# An antibody Fv against a small CPxCG-related zinc finger protein

A single phenylalanine, in a loop just beyond a helical turn, marks this site on a small CPxCG-related zinc finger protein. The structures and binding effects described here are computed predictions, not measurements.

Target: MSDHEELTTCEGCSKPIHNGDRYHRGGDVDLCEECAPDYLDLLVTPNSFTDADGGPLTAETAQAIFDEHIAAGGSAEDKMVSKP

Starting Fv: VH: EVQLVESGGGLVQPGGSLRLSCAASGFSINDYAIHWVRQAPGKGLEWVASIYPDISRTYYADSVKGRFTISADTSKNTAYLQMNSLRAEDTAVYYCARLLSEADDPNGLDYWGQGTLVTVSS VL: DIQMTQSPSSLSASVGDRVTITCRASQSIRNALAWYQQKPGKAPKLLIYSASTLHSGVPSRFSGSRSGTDFTLTISSLQPEDFATYYCQQSLFGRYTFGQGTKVEIK

In silico complex, binder last:
């Protein structure tokens, strides 16, 4: 695990995002956990988020993602950060 | 006929407080986000705050965070902007505006009120 | 913070001219951009949302386009009623930023 290798830069705060960090990957908008949107932001602005094909989310898809997160025991205020 | 009417503007001293109202008609504010946008005399537009009443979500510009509070009373179909610790740079015409309720791309403010002037001067 | 750099700050044009106004975002904002027209003493009027979608009732001479972080408002044939100040506005993740405005004046 090469934790000090910089992968990208946060668009919100300009700080580096390193290998192994949890962060928001929005195609061409990468945000560190502090700057990342939460699941309420997903409902407010679905078109700020992307599907697997790189297109904007619809309001219906955003609601489904939100509902799935809640059903899995998550909180609406959780940051939308991903692993791989 | 969609209408938004702002009220509550006036002259206030620095450090003072003022509450603006945005009375909506022709739609329910529970179905649309309401935004406050201000414009200082001779200057451009500046977004201030927004409220999404159905999910109880609010947003604030950094310049007003901690001093201003946006709220809504859906039974009166009215949004409010409580402005505290006012500064000279808060002097502006304050507009309220409604966010488009189109399902796929709701990012434009389609109806605006006429504005209410707030003057912060000693 | 996302900055919206709008250019030019003013321009002079004649009726019938093609007018182009640009906004550049300091980072990707996808299609989360709107254009507004404002005349003196009046509230702004929405022209375009989602970068390129013409708002209902707006004349078809107005159009919007996106190339990366560059956004363009075009008026294909300027009319007398189009002399106004124009603003772009981004809304990525629910936070709004306006450009500084472009004043279109009669030549």
């Amino acid at each position: 695990m090469s934790d000090h290798e910089e992968l990208t830069t946060c668009e919100g705060c300009s700080k580096p995002i390193h290998n192994g960090d949890r962060y928001h990957r929005g195609g061409d908008v990468d945000l560190c956990e502090e700057c990342a949107p939460d699941y309420l932001d997903l409902l407010v602005t679905p078109n700020s988020f992307t599907d697997a094909d790189g297109g904007p989310l619809t309001a219906e898809t955003a609601q489904a993602i939100f509902d799935e997160h809640i059903a899995a025991g998550g909180s609406a205020e959780d940051k939308m950060v991903s692993k791989p | 006929e969609v209408q938004l009417v702002e009220s509550g503007g006036g002259l206030v001293q620095p450090g003072g407080s003022l509450r603006l109202s945005c009375a909506a008609s022709g739609f329910s504010i529970n179905d649309y986000a309401i935004h406050w946008v201000r414009q200082a005399p001779g200057k451009g537009l500046e977004w201030v705050a927004s409220i999404y009443p159905d999910i109880s979500r609010t947003y604030y510009a950094d310049s007003v965070k901690g001093r201003f509070t946006i709220s809504a009373d859906t039974s009166k179909n009215t949004a409010y902007l409580q402005m505290n610790s006012l500064r000279a740079e808060d002097t502006a015409v304050y507009y309220c505006a409604r966010l488009l309720s189109e399902a796929d791309d709701p990012n434009g403010l389609d109806y605006w009120g006429q504005g209410t002037l707030v003057t912060v001067s000693s | 913070d996302i900055q919206m750099t709008q250019s030019p700050s003013s321009l002079s044009a004649s009726v019938g001219d093609r007018v182009t106004i640009t906004c550049r975002a300091s980072q990707s904002i996808r299609n989360a951009l709107a254009w507004y027209q404002q005349k003196p003493g009046k509230a702004p009027k929405l022209l375009i949302y989602s970068a390129s979608t013409l708002h209902s009732g707006v004349p078809s001479r107005f159009s919007g386009s996106r190339s990366g972080t560059d956004f363009t408002l075009t008026i294909s044939s300027l009319q007398p009623e189009d002399f106004a100040t124009y603003y772009c506005q981004q809304s990525l993740f629910g936070r709004y930023t306006f450009g500084q405005g472009t004043k279109v004046e009669i030549k």

HC and LC denote the binder's heavy and light chains, each numbered sequentially, and residues without either label are the target's. Each trial was compared with the parent sequence, the best design up to that point.

## The light-chain loops

Our calculations indicated that HC p.Asn107Glu/LC p.Arg30Gly/LC p.Gly94Arg strongly disfavored complex formation. LC Arg30, in CDR-L1, had formed a salt bridge with Asp28, hydrogen-bonded to the Gly26 backbone and rested against Thr50. Glycine has no side chain for these jobs, although without a reliable model of the variant, that explanation remained an inference.

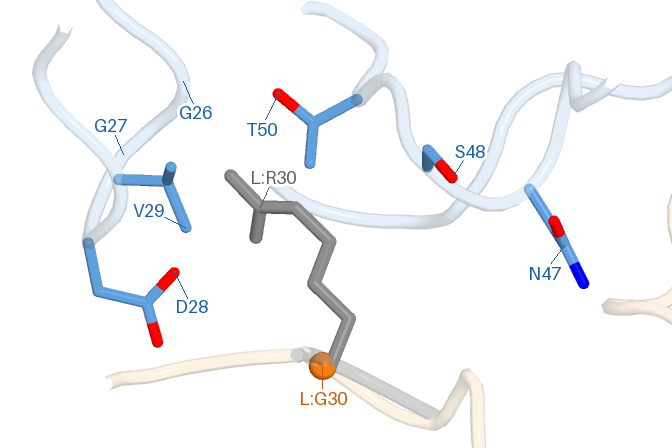
LC p.Arg30Gly near target Gly26, Asp28 and Thr50, with the variant laid onto the parent's pose (old side chain gray, new orange, target blue). Dashes in these pictures mark polar contacts in a single prediction; some don't hold up in repeat predictions, and the text doesn't count them.

All told, the HC p.Ile55Leu/HC p.Ala103Leu/LC p.Phe93His variant was predicted to bind more weakly. LC Phe93, in CDR-L3, had nestled against Leu31, Pro37, Ser48 and Phe49, its backbone hydrogen-bonded to Ser48. The variant could not be placed with confidence, but polar histidine plausibly suited this largely nonpolar patch less well.

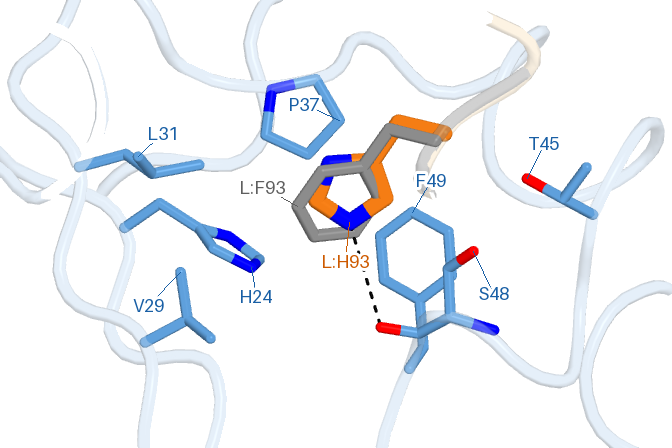
LC p.Phe93His beside target Leu31, Pro37, Ser48 and Phe49.

Carrying LC p.Arg30Tyr/LC p.Ser50Lys/LC p.Phe93Ile, the binder was expected to bind far worse than the parent sequence. No dependable pose emerged. Tyrosine cannot form a salt bridge with Asp28, and isoleucine, though hydrophobic, lacks a broad ring to lay across the Phe49 patch.

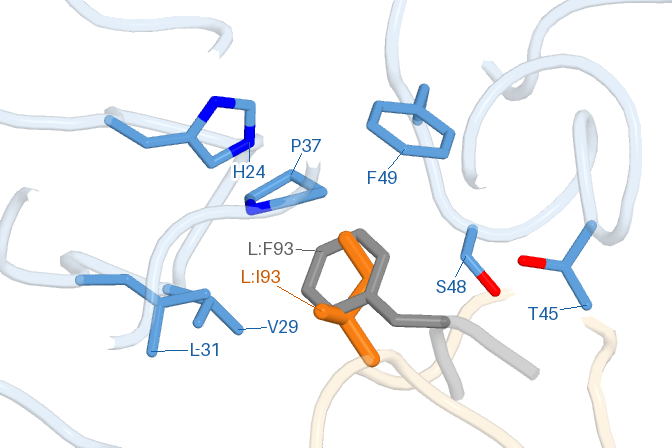
LC p.Phe93Ile with target Leu31, Pro37 and Phe49.

## The helical face

The HC p.Arg57Ala/LC p.Leu92Phe/LC p.Gly94Leu variant showed poorer predicted binding. HC Arg57, in CDR-H2, had paired with both Asp38 and Asp41 while leaning on Leu40. Alanine presumably left those acids without a partner, and the LC mutations added bulk near Ser48 and Thr45. The pose was too uncertain to separate these effects.

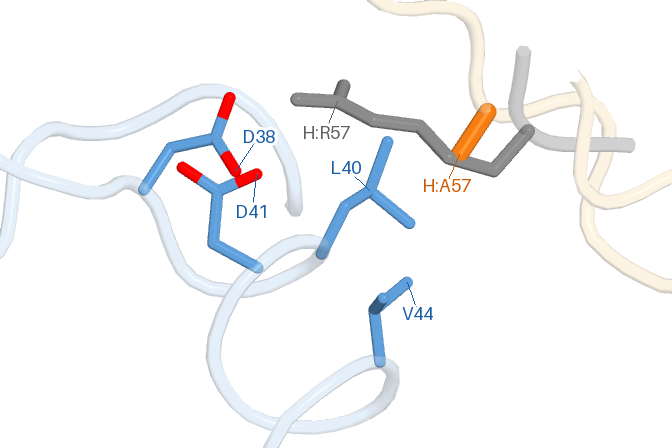
HC p.Arg57Ala facing target Asp38, Leu40, Asp41 and Val44.

With HC p.Tyr52Phe/HC p.Ile55Leu/HC p.Asp105Leu, the complex was computed to be much less stable. HC Tyr52 and HC Ile55 had lain by Val44, and their replacements were conservative. The sharper change was in CDR-H3, where leucine could not reproduce the hydrogen bond from HC Asp105 to Asn47, though no trustworthy model confirmed this as the cause.

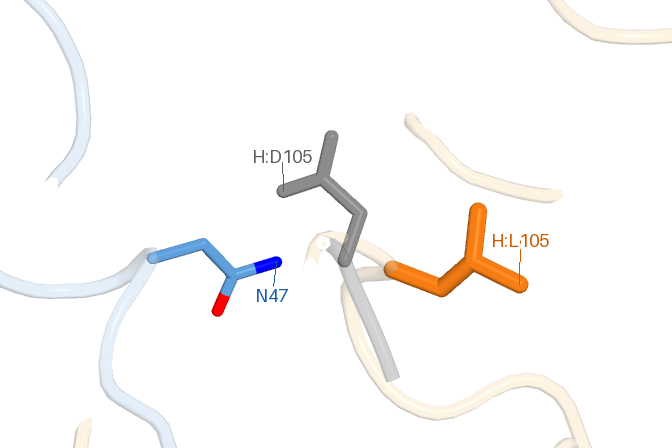
HC p.Asp105Leu next to target Asn47.

By prediction, the binder with HC p.Tyr59Leu/LC p.Ser91Glu/LC p.Phe93Leu should bind far less avidly than the parent sequence. HC Tyr59 had covered Asp41 and Val44 and hydrogen-bonded to the former, which requires a polar group that leucine lacks. LC Phe93 also lost its ring, and glutamate brought negative charge toward an acidic target. The binding geometry remained unresolved.

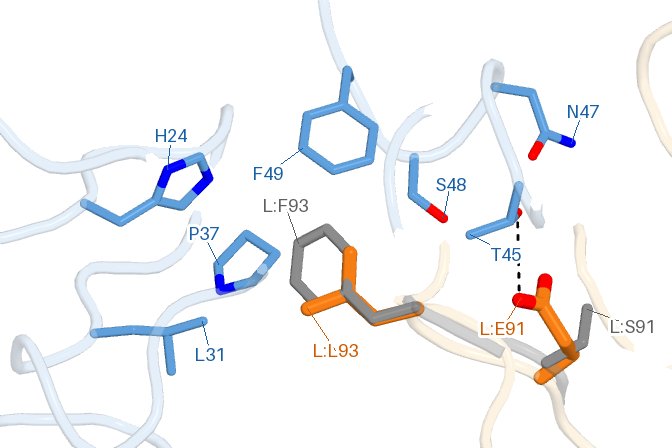
LC p.Phe93Leu and LC p.Ser91Glu with target Leu31, Thr45, Ser48 and Phe49.

## Around Asn47 and Asp28

Our calculations indicated that HC p.Tyr32Glu/HC p.Ala103Val/HC p.Pro106Asp favored complex formation, and this variant became the parent sequence. HC Pro106 had made no lasting contact, whereas aspartate lay along Thr45, Pro46 and Asn47 and hydrogen-bonded to Asn47, including its backbone. HC Asp104 gained a backbone hydrogen bond to Asn47 as HC Asp105 let go. This richer polar network may explain the gain, since HC Val103 only grazed Ala59 and HC Glu32 stayed clear of the target.

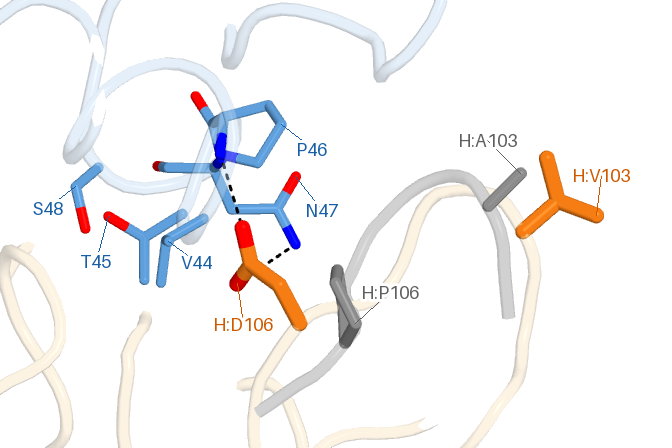
HC p.Pro106Asp and HC p.Ala103Val near target Thr45, Pro46 and Asn47.

The HC p.Tyr59Ile/LC p.Arg30Tyr/LC p.Gly94Ser variant was predicted to bind much more weakly. It gave no credible pose, but it had given up both the hydroxyl facing Asp41 and the positive charge facing Asp28, either of which could have mattered.

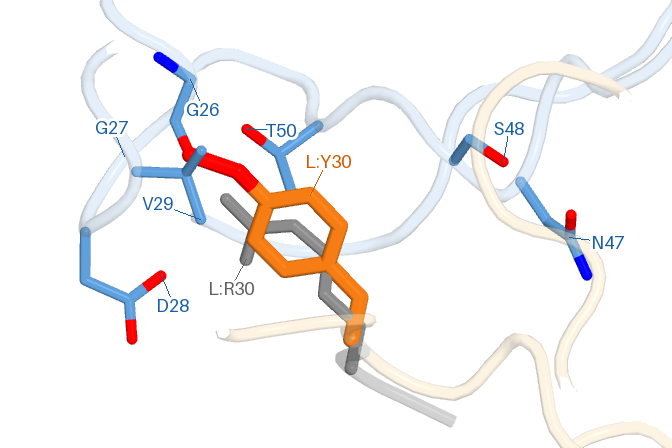
LC p.Arg30Tyr near target Gly26, Asp28 and Thr50.

Carrying HC p.Leu100Phe/HC p.Leu109Asp/LC p.Ala32Leu, the binder was expected to bind better, and it became the new parent sequence. Leucine at LC 32 reached Asn47 and Ser48, where alanine had made no steady contact. HC Val103 settled onto Pro46 and Asn47, and LC Arg30 onto Val29. Closer packing apparently outweighed the loss of hydrogen bonds involving HC Asp104 and HC Asp106. Neither new HC residue engaged the target, though indirect effects were possible.

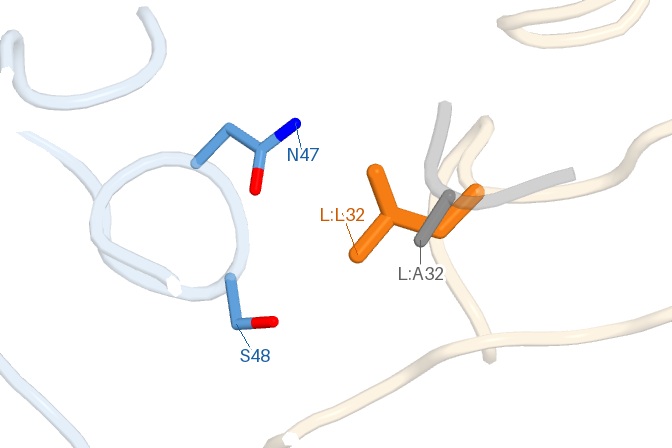
LC p.Ala32Leu beside target Asn47 and Ser48.

## Ser48 and its neighbors

The LC p.Gln27His/LC p.Leu32Thr/LC p.Phe93Ser variant showed far poorer predicted binding, with no well-defined pose. LC Gln27 had rested on Glu11. The other mutations put small polar groups in place of leucine and phenylalanine, probably removing packing around Ser48 and across the nonpolar patch, which now included Val29.

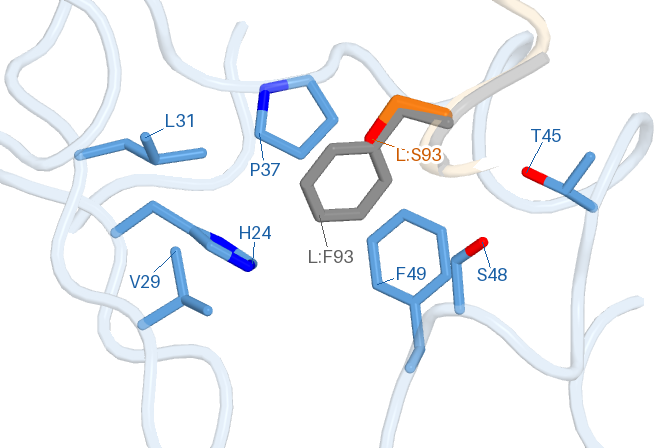
LC p.Phe93Ser with target Val29, Leu31, Pro37 and Phe49.

With HC p.Tyr52Ile/LC p.Arg30Thr/LC p.Leu92Pro, the complex was computed to be much less stable. The pose shifted. Isoleucine still met Val44, but threonine merely brushed Asn47, forfeiting the arginine's salt bridge to Asp28 and its hydrogen bonds to the Gly26 and Ser48 backbones. Proline scarcely reached Ser48, and HC Val103 left Asn47. A new backbone hydrogen bond between LC Asp1 and Gly12 evidently did not compensate.

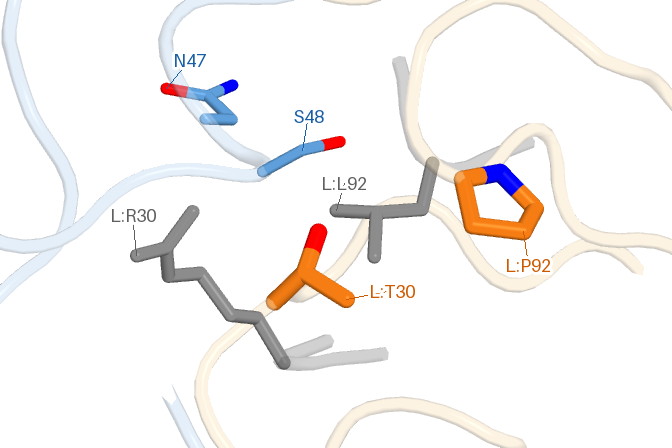
LC p.Arg30Thr and LC p.Leu92Pro near target Asn47 and Ser48, with the old binder laid onto the new pose.

The binder with HC p.Tyr52Met/LC p.Ser91Gln/LC p.Phe93Ser was predicted to bind far less avidly. Aromatic rings were removed opposite both Val44 and Phe49, while glutamine added bulk near Thr45 and Ser48. Lost packing seemed the likeliest reason, although the modelled placement was unreliable.

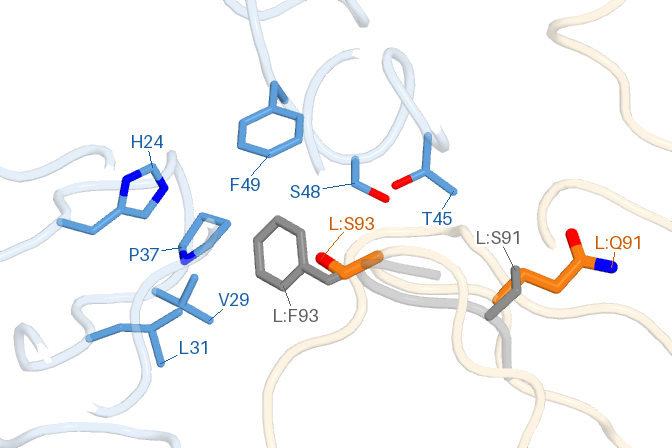
LC p.Phe93Ser and LC p.Ser91Gln with target Leu31, Thr45, Ser48 and Phe49.

## From Pro46 to Phe49

Our calculations indicated that HC p.Glu32Tyr/HC p.Val103Ala/LC p.Leu32Ala, which restored starting residues, disfavored complex formation. HC Ala103 lost Pro46 and Asn47, and LC Ala32 kept Asn47 but not Ser48. LC Arg30 traded its Asp28 salt bridge for a hydrogen bond to His24. This supported the three parent residues as a group without isolating any one.

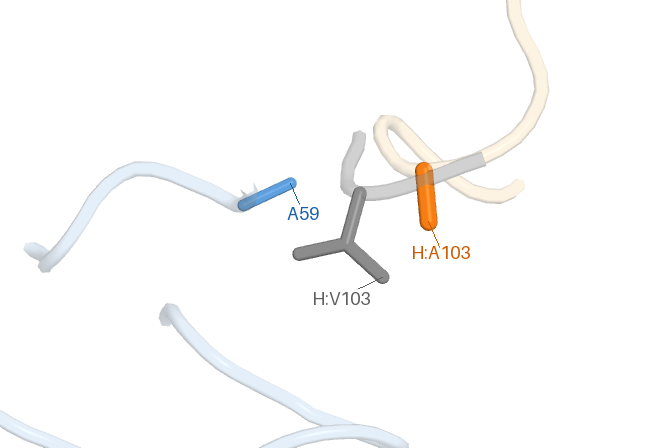
HC p.Val103Ala near target Ala59, with the old binder laid onto the new pose.

All told, the LC p.Arg30Tyr/LC p.Phe93Leu/LC p.Gly94Phe variant was predicted to bind much more weakly. No convincing pose was found. Besides losing the charge opposite Asp28, it moved the CDR-L3 ring one position along, where it may have crowded Thr45 instead of covering the Phe49 patch.

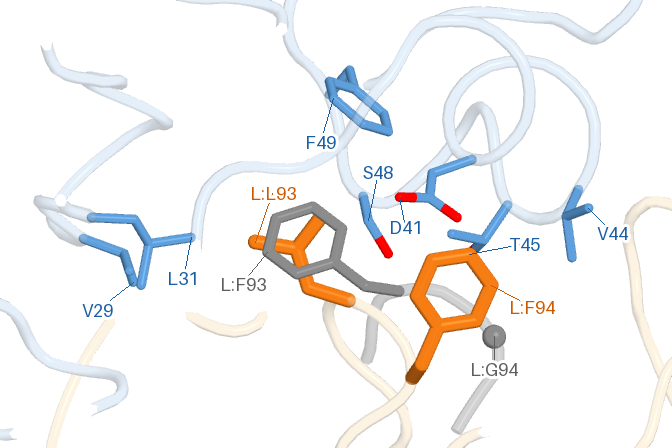
LC p.Phe93Leu and LC p.Gly94Phe with target Leu31, Val44, Thr45 and Phe49.

Carrying HC p.Arg57His/LC p.Arg30Trp/LC p.Phe93Tyr, the binder was expected to bind worse than the parent sequence. Tyrosine preserved most of the phenylalanine's contacts and added a hydrogen bond to His24. Histidine kept Leu40 and hydrogen-bonded to Asp41 but formed no salt bridges, and tryptophan only skimmed Gly54. The missing arginines therefore looked more costly than the added hydroxyl.

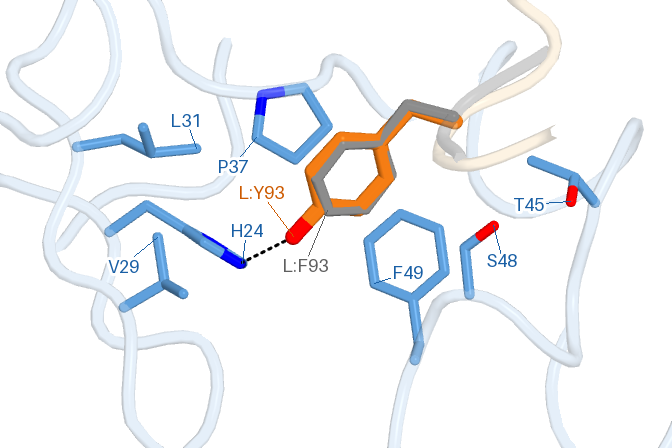
LC p.Phe93Tyr with target His24, Leu31, Pro37, Ser48 and Phe49.

## What the target asks of a binder

The best design combined HC p.Tyr32Glu/HC p.Ala103Val/HC p.Pro106Asp with HC p.Leu100Phe/HC p.Leu109Asp/LC p.Ala32Leu. Its predicted binding was far better than the starting Fv's, with moderate confidence in the interface.

Final Fv: VH: EVQLVESGGGLVQPGGSLRLSCAASGFSINDEAIHWVRQAPGKGLEWVASIYPDISRTYYADSVKGRFTISADTSKNTAYLQMNSLRAEDTAVYYCARLFSEVDDDNGDDYWGQGTLVTVSS VL: DIQMTQSPSSLSASVGDRVTITCRASQSIRNLLAWYQQKPGKAPKLLIYSASTLHSGVPSRFSGSRSGTDFTLTISSLQPEDFATYYCQQSLFGRYTFGQGTKVEIK

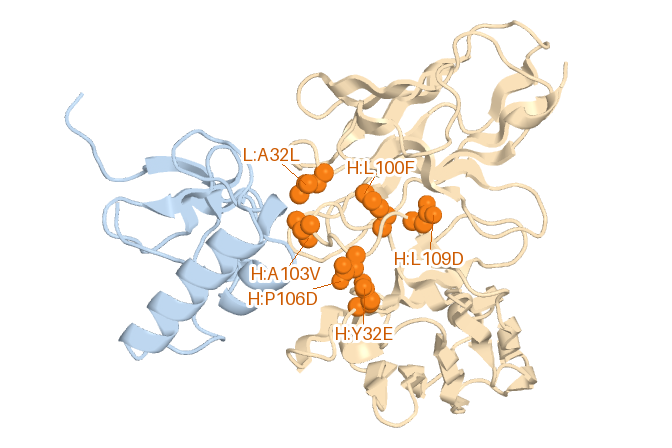
The final complex, with the target pale blue, the binder pale orange and side chains changed from the start as orange spheres.

Because mutations always came in groups, preferences at single positions are inferences. The predictions favor arginine at LC 30, facing Asp28, and at HC 57, facing Asp38 and Asp41. They favor phenylalanine at LC 93 over Val29, Leu31, Pro37 and Phe49, with tyrosine a possible fit that was never tried alone. The tyrosines at HC 52 and HC 59 suit Val44, the latter also hydrogen-bonding to Asp41. Valine at HC 103 and leucines at LC 32 and LC 92 supply nonpolar packing from Pro46 to Ser48.

The predictions argue against removing either arginine, putting small, aliphatic or histidine side chains at LC 93, or shrinking the residues around Asn47 and Ser48.